# Designing a minibinder for a Bacillales transposase

The target, an IS204/IS1001/IS1096/IS1165 family transposase from Bacillales or one domain of it: MGLETSFDTRTEIMYQEEDANTFSMVMNVTSPHAKCPHCGTNSSRRHSRYTRKIQDVPMVDKEVHVLLCSNKWFCTGASCNAQIFTERFPWLDAYRRRSKRLEEKLTTMAYSMSCLQAEKVCKKLHMPASHDALLDLVYREEVVEATPPFRRD

The 92-residue starting binder: GDEEELEEAMASFRQFMKAMRNTDDDEEEDRAIAAFMKAMMKFIKKYQKNGGGGSSARLKRVVKVFLKMYEVFAEEEADDDDDDDDDDDDDD

Backbone model:
Amino acid sequence: MGLETSFDTRTEIMYQEEDANTFSMVMNVTSPHAKCPHCGTNSSRRHSRYTRKIQDVPMVDKEVHVLLCSNKWFCTGASCNAQIFTERFPWLDAYRRRSKRLEEKLTTMAYSMSCLQAEKVCKKLHMPASHDALLDLVYREEVVEATPPFRRD
Amino acid sequence: GDEEELEEAMASFRQFMKAMRNTDDDEEEDRAIAAFMKAMMKFIKKYQKNGGGGSSARLKRVVKVFLKMYEVFAEEEADDDDDDDDDDDDDD
């Protein structure tokens, strides 16, 4: 039972630790190849490894923090503009520091109350997010829909 | 001995994990990574010098985790000369 079993078979938990307020884990991406998100070509040419800091939904009143050890890959597509890409996961968007499921909960909070109140509530619910992070989630959603945003400061 | 250096390595690892939860201070993270890598290598060298075999399953698992993390951080540092190869922090 863990984040890995509900997310993706390409990851394994290498280590986990729990204290009074947090649940922390180190996860490793085990993929032998990856598909370029720009051209769809599979690559087995690993460029390098790197780490990502990921926040996930709280577990039983504890914040959840993941250190994800992942890969960068060379794109081998003949016509592709991408030279190097990172592997994509269904539970985590590129360049994000929070899982998709956490971002969904935070976005719900940001649309339901002022961002100042949302920040306080999220902290009490053990899924802290700054006022700026909450505004970013609202802005992302409203740019996609191309409608005037309803914003809370 | 082994026990003292395991405890030093574990203390450094816990400090590192705490620093990773704090997203506001890249310098604290860098110092924590460096300290962890140094303590981990000292421990691993001592562990390997003593043979390593016959150690507890927990100790062997900790060594495997530390070696993997060392490999990842070493590759990341060797590769990371600009801003476009790290995609796991919040973007503007």

The site consists mostly of strands, with target Met14, Tyr15, Val26 and Leu67 offering greasy surface beside a polar stretch from Arg46 to Lys53. The binder meets it mainly with helices 1 and 3 and trails an acidic tail. All structures and binding effects described here are computed, and none has been measured.

## The polar stretch, helix 1 and the tail

Round 1 tries E75F+D87Y+D88R+D90A. Binder Glu75 forms a salt bridge with target Arg46 and hydrogen-bonds to the Arg49 backbone, while the three tail aspartates make little contact. Predicted affinity is far lower, and no reliable binding pose emerges. Removing four acids near a basic surface may be responsible, but their effects cannot be separated.

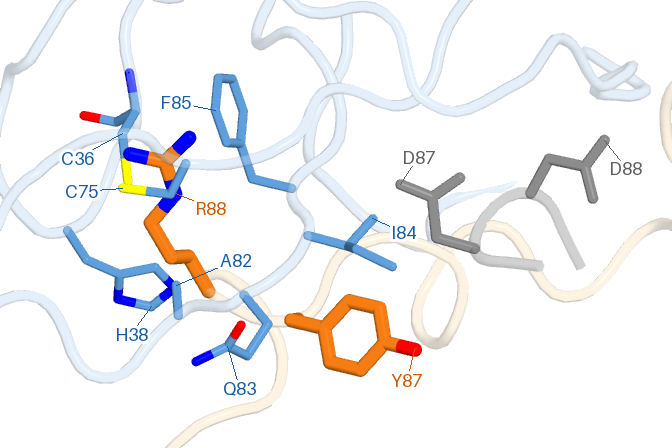
D87Y and D88R, overlaid on the earlier pose near target Cys36, His38 and Phe85, with old side chains gray, new ones orange and target residues blue. These views use one predicted model apiece and draw its polar contacts as dashes; a bond that most other predictions lack is treated as absent in the text.

Round 2 makes F13K+R14E+D79T+D87E. Binder Phe13 rests on target Tyr15, Arg14 pairs with target Glu17, Asp79 bonds to target His47, Ser48 and Lys72, and Asp87 only grazes the surface. The set is predicted to be severely damaging, leaving the pose uncertain. Plausibly, lysine replaces an aromatic contact poorly, and the reversed charge at 14 repels its former partner.

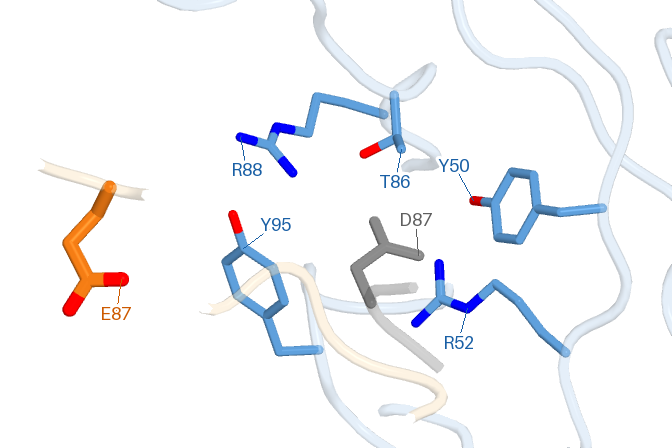
D87E, overlaid on the earlier pose near target Arg52, Arg88 and Tyr95.

In round 3, D86A changes a binder tail residue with no steady partner. It is predicted to be tolerated. The pose shifts, but alanine finds no partner either, and the starting design remains the running best.

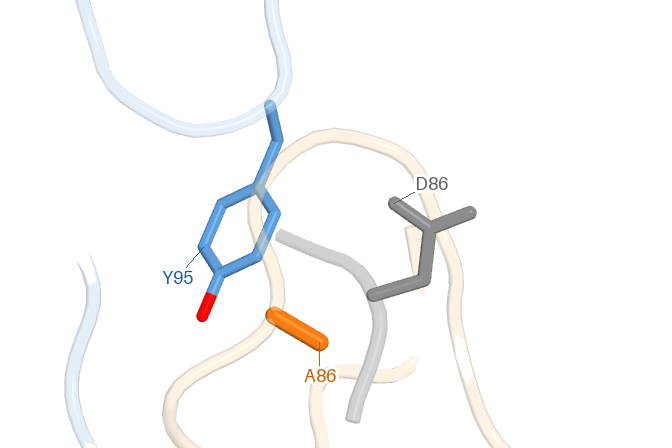
D86A near target Tyr95, with the old binder overlaid on the new pose.

Round 4 combines E76D+D79H. Binder Glu76 lies against target Tyr50 and hydrogen-bonds to Thr51, while Asp79 holds target His47, Ser48 and Lys72. The pair is predicted to impair binding, and the model cannot place the binder with confidence. Aspartate's shorter reach or the lost charge at 79 could each contribute.

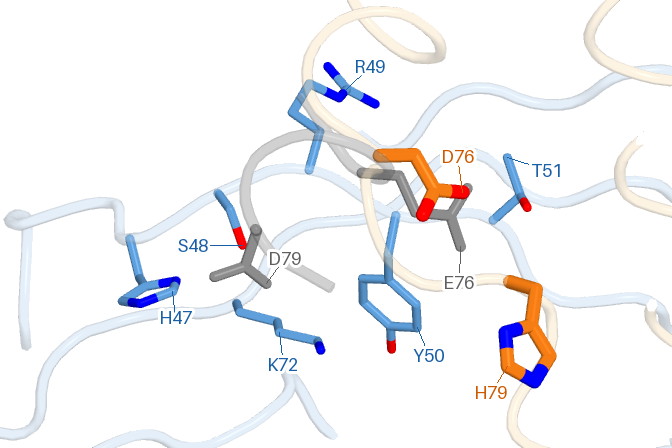
E76D and D79H, overlaid on the earlier pose beside target His47 to Thr51 and Lys72.

Round 5 introduces F13S+R21L+F73S+D88E. Binder Phe13 and Phe73 cover target Tyr15 and Thr51 respectively, Arg21 engages target Asp19, Thr22 and His65, and Asp88 is free. Predicted affinity falls sharply, with no dependable pose. Losing two rings and a salt bridge together probably removes too much of the interface.

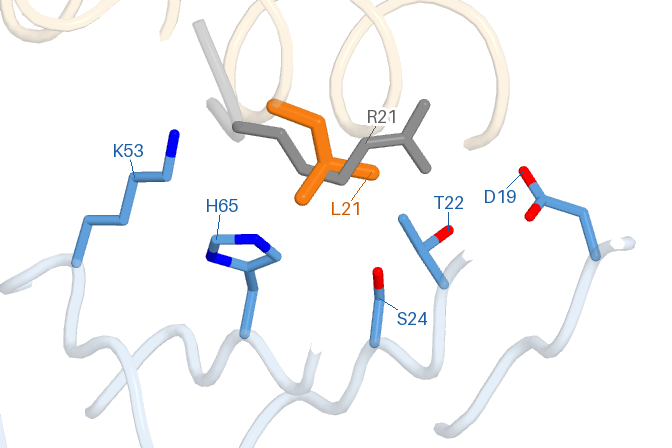
R21L beside target Asp19, Thr22 and His65.

## Helix 3 and its surroundings

Round 6 tests F73Y, on the binder ring that lies against target Thr51. The mutation is predicted to improve binding and gives a new running best. Tyrosine keeps that contact, and the pose shifts: binder Val65 reaches target Tyr15, Lys68 hydrogen-bonds to target Asn28, and Met69 meets target Leu67. The hydroxyl shows no bond of its own, so the benefit may come from reseating the helix.

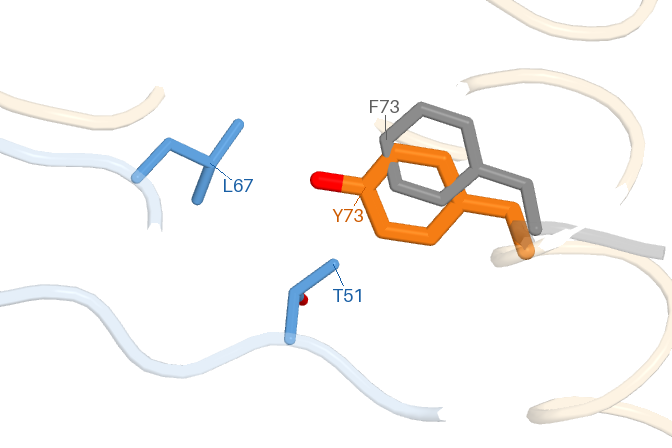
F73Y beside target Thr51 and Leu67.

Round 7 applies K42R+E75Q+D88G+D92N. Binder Glu75 now forms salt bridges with target Arg46 and Arg49, Asp88 touches target Tyr50 and Tyr95, and the other two lack steady contacts. Predicted affinity is lower. Gln75 keeps a backbone hydrogen bond but loses both salt bridges, and Gly88 loses its contacts. In the shifted pose, binder Tyr73 gains a bond to target Thr51, while Lys68 and Val72 each lose a partner. The cost cannot be pinned on one mutation.

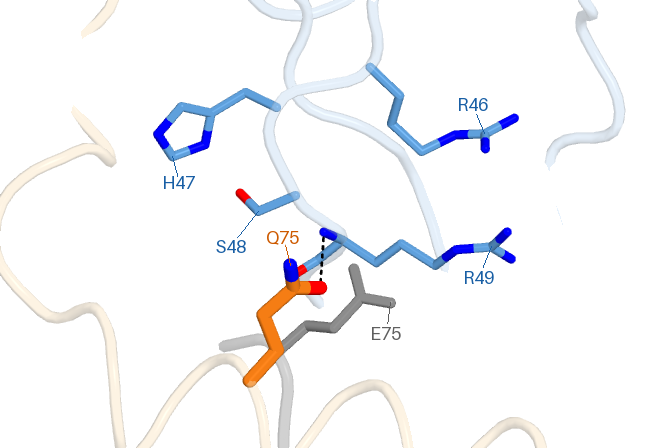
E75Q beside target Arg46, Ser48 and Arg49.

Round 8 pairs T23A+V65G. The backbone of binder Thr23, in a loop, hydrogen-bonds to target Lys53, and Val65 sits against target Met14 and Tyr15. This combination is predicted to be advantageous and becomes the running best. Ala23 keeps the backbone bond, while Gly65 only brushes the surface. Helix 1 resettles, bringing binder Met10 and Phe13 onto target Glu17, and Phe13 onto Ser24, though Met17 and Arg21 give up contacts. Removing bulk may permit a better fit, but neither mutation is tested alone.

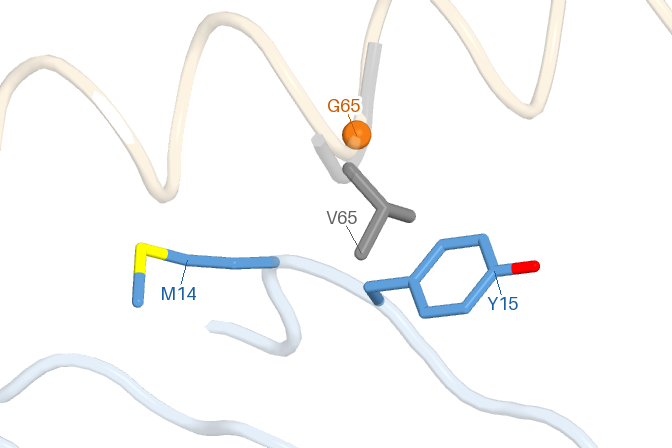
V65G beside target Met14 and Tyr15, with the old binder overlaid on the new pose.

## The end of the tail

Round 9 makes D90L where binder Asp90 currently pairs with target Arg52. Predicted affinity is essentially unchanged. Leucine merely skims target Tyr95, which suggests that the salt bridge is worth little, and the running best stands.

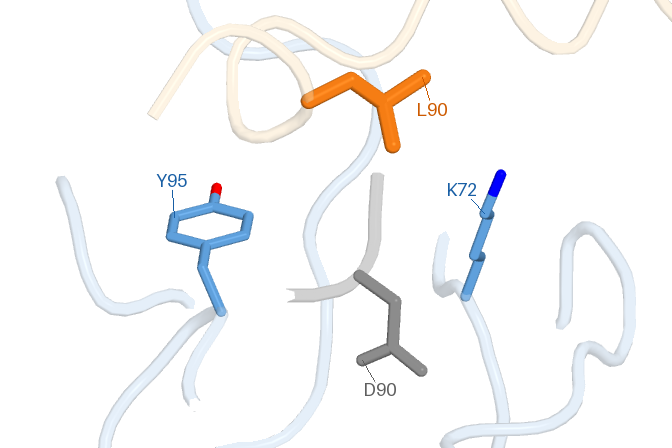
D90L near target Lys72 and Tyr95, with the old binder overlaid on the new pose.

In round 10, D92N alters the binder's last residue, which has a backbone hydrogen bond with target Arg97. The change is predicted to be tolerated and is not kept. Asparagine has no steady contact, consistent with a loose tail.

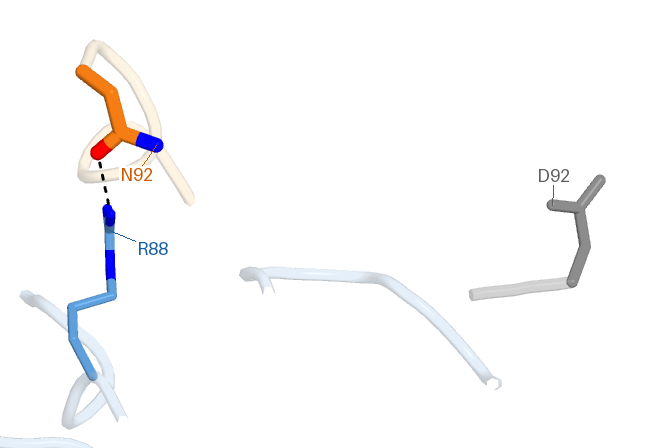
D92N near target Arg88, with the old binder overlaid on the new pose.

## Around target Tyr15 and Glu17

Round 11 tries M10K+E27K+Q48E+E77L. Only binder Met10 has a steady contact, against target Glu17. Predicted affinity is higher, and all four mutations enter the running best. Lys10 preserves the packing and adds a salt bridge to Glu17, while the other three stay off the target. Lysine's hydrocarbon stem and charged tip make it the likeliest contributor, although it is not isolated.

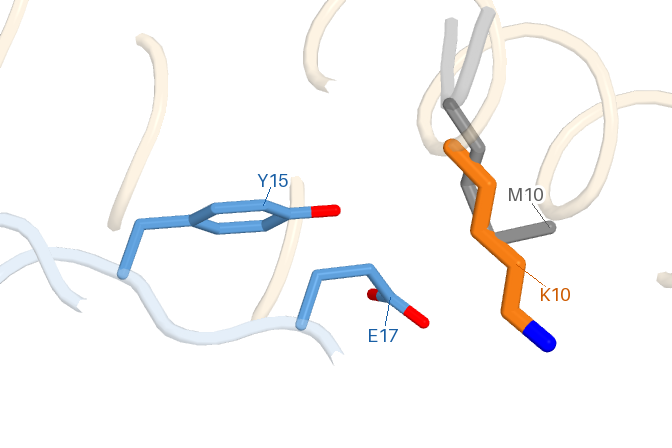
M10K beside target Tyr15 and Glu17.

Round 12 tests F66G, at a binder residue that now lies against target Tyr15. It is predicted to impair binding greatly. Glycine makes no steady contact, and binder Arg14 switches from target Asp19 to Glu17. The lost aromatic packing is the likely cause, perhaps compounded by glycine loosening the helix.

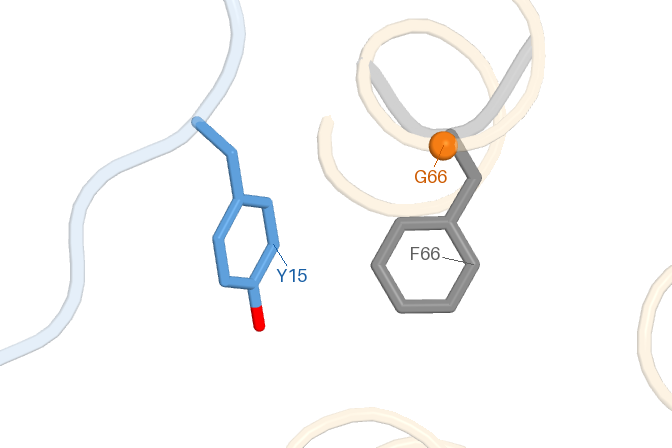
F66G beside target Tyr15.

Round 13 combines F66W+E76Q. Binder Phe66 contacts target Tyr15, and Glu76 lies along target Arg49 to Thr51, hydrogen-bonding to both the side chain and backbone of Thr51. The pair is predicted to be tolerated, so the running best stays. Tryptophan still covers Tyr15 and glutamine keeps one Thr51 bond, though binder Arg14 loses its salt bridge. A large ring and a long polar side chain apparently suffice.

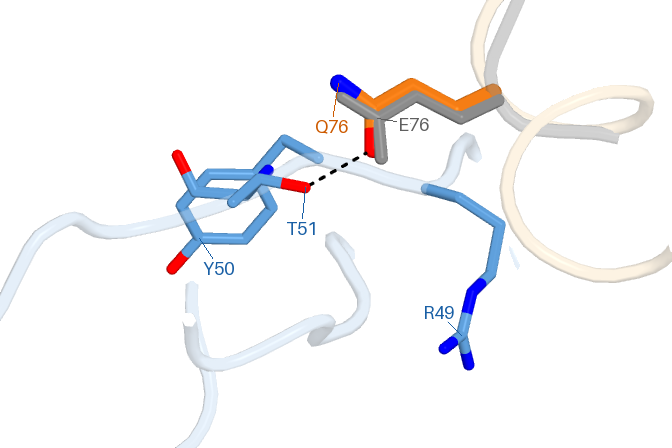
E76Q beside target Arg49, Tyr50 and Thr51.

## Along helix 3 and neighbouring positions

Round 14 makes E75Q alone, where binder Glu75 touches target Arg49 and pairs with Arg46. Predicted affinity hardly moves, and the mutation is not carried forward. Glutamine keeps only the packing against Arg49. The salt bridge thus seems dispensable in this background, which cautions against blaming E75Q for round 7.

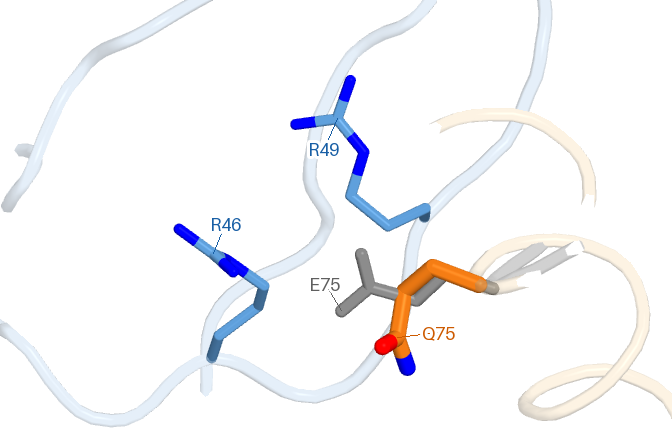
E75Q beside target Arg46 and Arg49.

Round 15 tries M40Q+D83L. Binder Met40 has no steady partner, and Asp83 just brushes target His47 and Ser48. The changes are predicted to be neutral and are left behind. Neither new residue engages the target, so both positions appear peripheral.

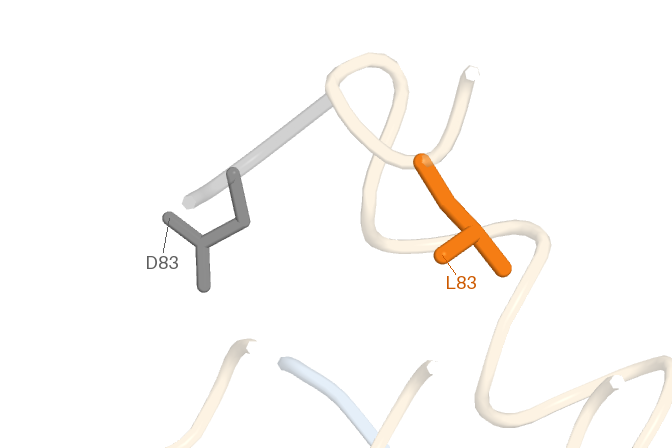
D83L, with the old binder overlaid on the new pose and no target residue close enough to draw.

Round 16 applies R14H+V62I+F66H+E76D. Binder Arg14 pairs with target Asp19, Val62 and Phe66 both touch target Tyr15, and Glu76 bonds twice to target Thr51. The set is predicted to be damaging. His14 touches target Glu17 and Asp19 without a salt bridge, Ile62 and His66 still meet Tyr15, and Asp76 keeps one hydrogen bond but loses its packing. Shorter or less greasy side chains may be the problem, despite a new salt bridge from binder Glu75 to target Arg49.

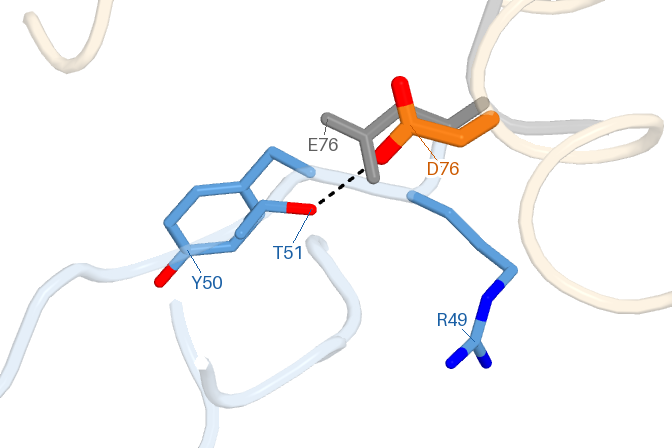
E76D beside target Arg49, Tyr50 and Thr51.

## What this target wants

The overall best comes from round 11 and carries M10K+T23A+E27K+Q48E+V65G+F73Y+E77L. Its predicted affinity is far higher than the starting design's, and its interface is modelled with confidence.

Final sequence: GDEEELEEAKASFRQFMKAMRNADDDKEEDRAIAAFMKAMMKFIKKYEKNGGGGSSARLKRVVKGFLKMYEVYAEELADDDDDDDDDDDDDD

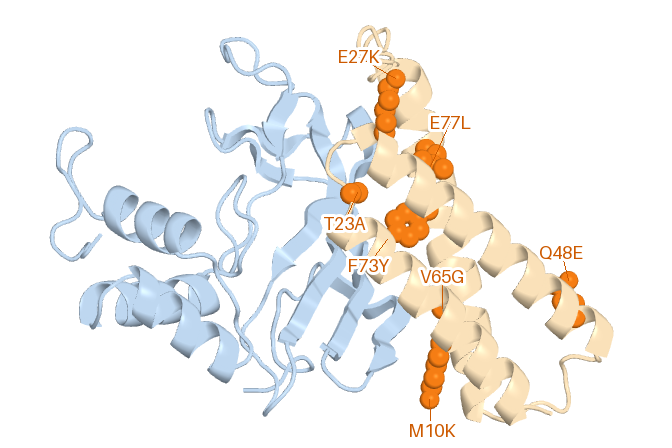
The final complex, with the target pale blue, the binder pale orange and side chains that differ from the start as orange spheres.

The predictions favor a hydrophobic center, with binder Phe13, Val62, Phe66 and Met69 gathered around target Tyr15, and binder Phe16, Met17 and Met20 covering target Leu67. The clearest single-position evidence supports a large aromatic at 66 and tyrosine over phenylalanine at 73. Glycine at 65 is favored alongside Ala23.

Around that center, the models favor complementary charges: binder Lys10 and Arg14 face target Glu17 and Asp19, while binder Glu29 and Asp79 meet target Lys53 and Arg46. Position 76 appears to want a long polar side chain that reaches target Thr51, whereas 75 accepts glutamate or glutamine.

The predictions argue against glycine at 66 and, less directly because they come in combinations, against removing the ring at 13, replacing Arg14 or Asp79, and shortening 76 to aspartate. Single changes in the tail make little predicted difference.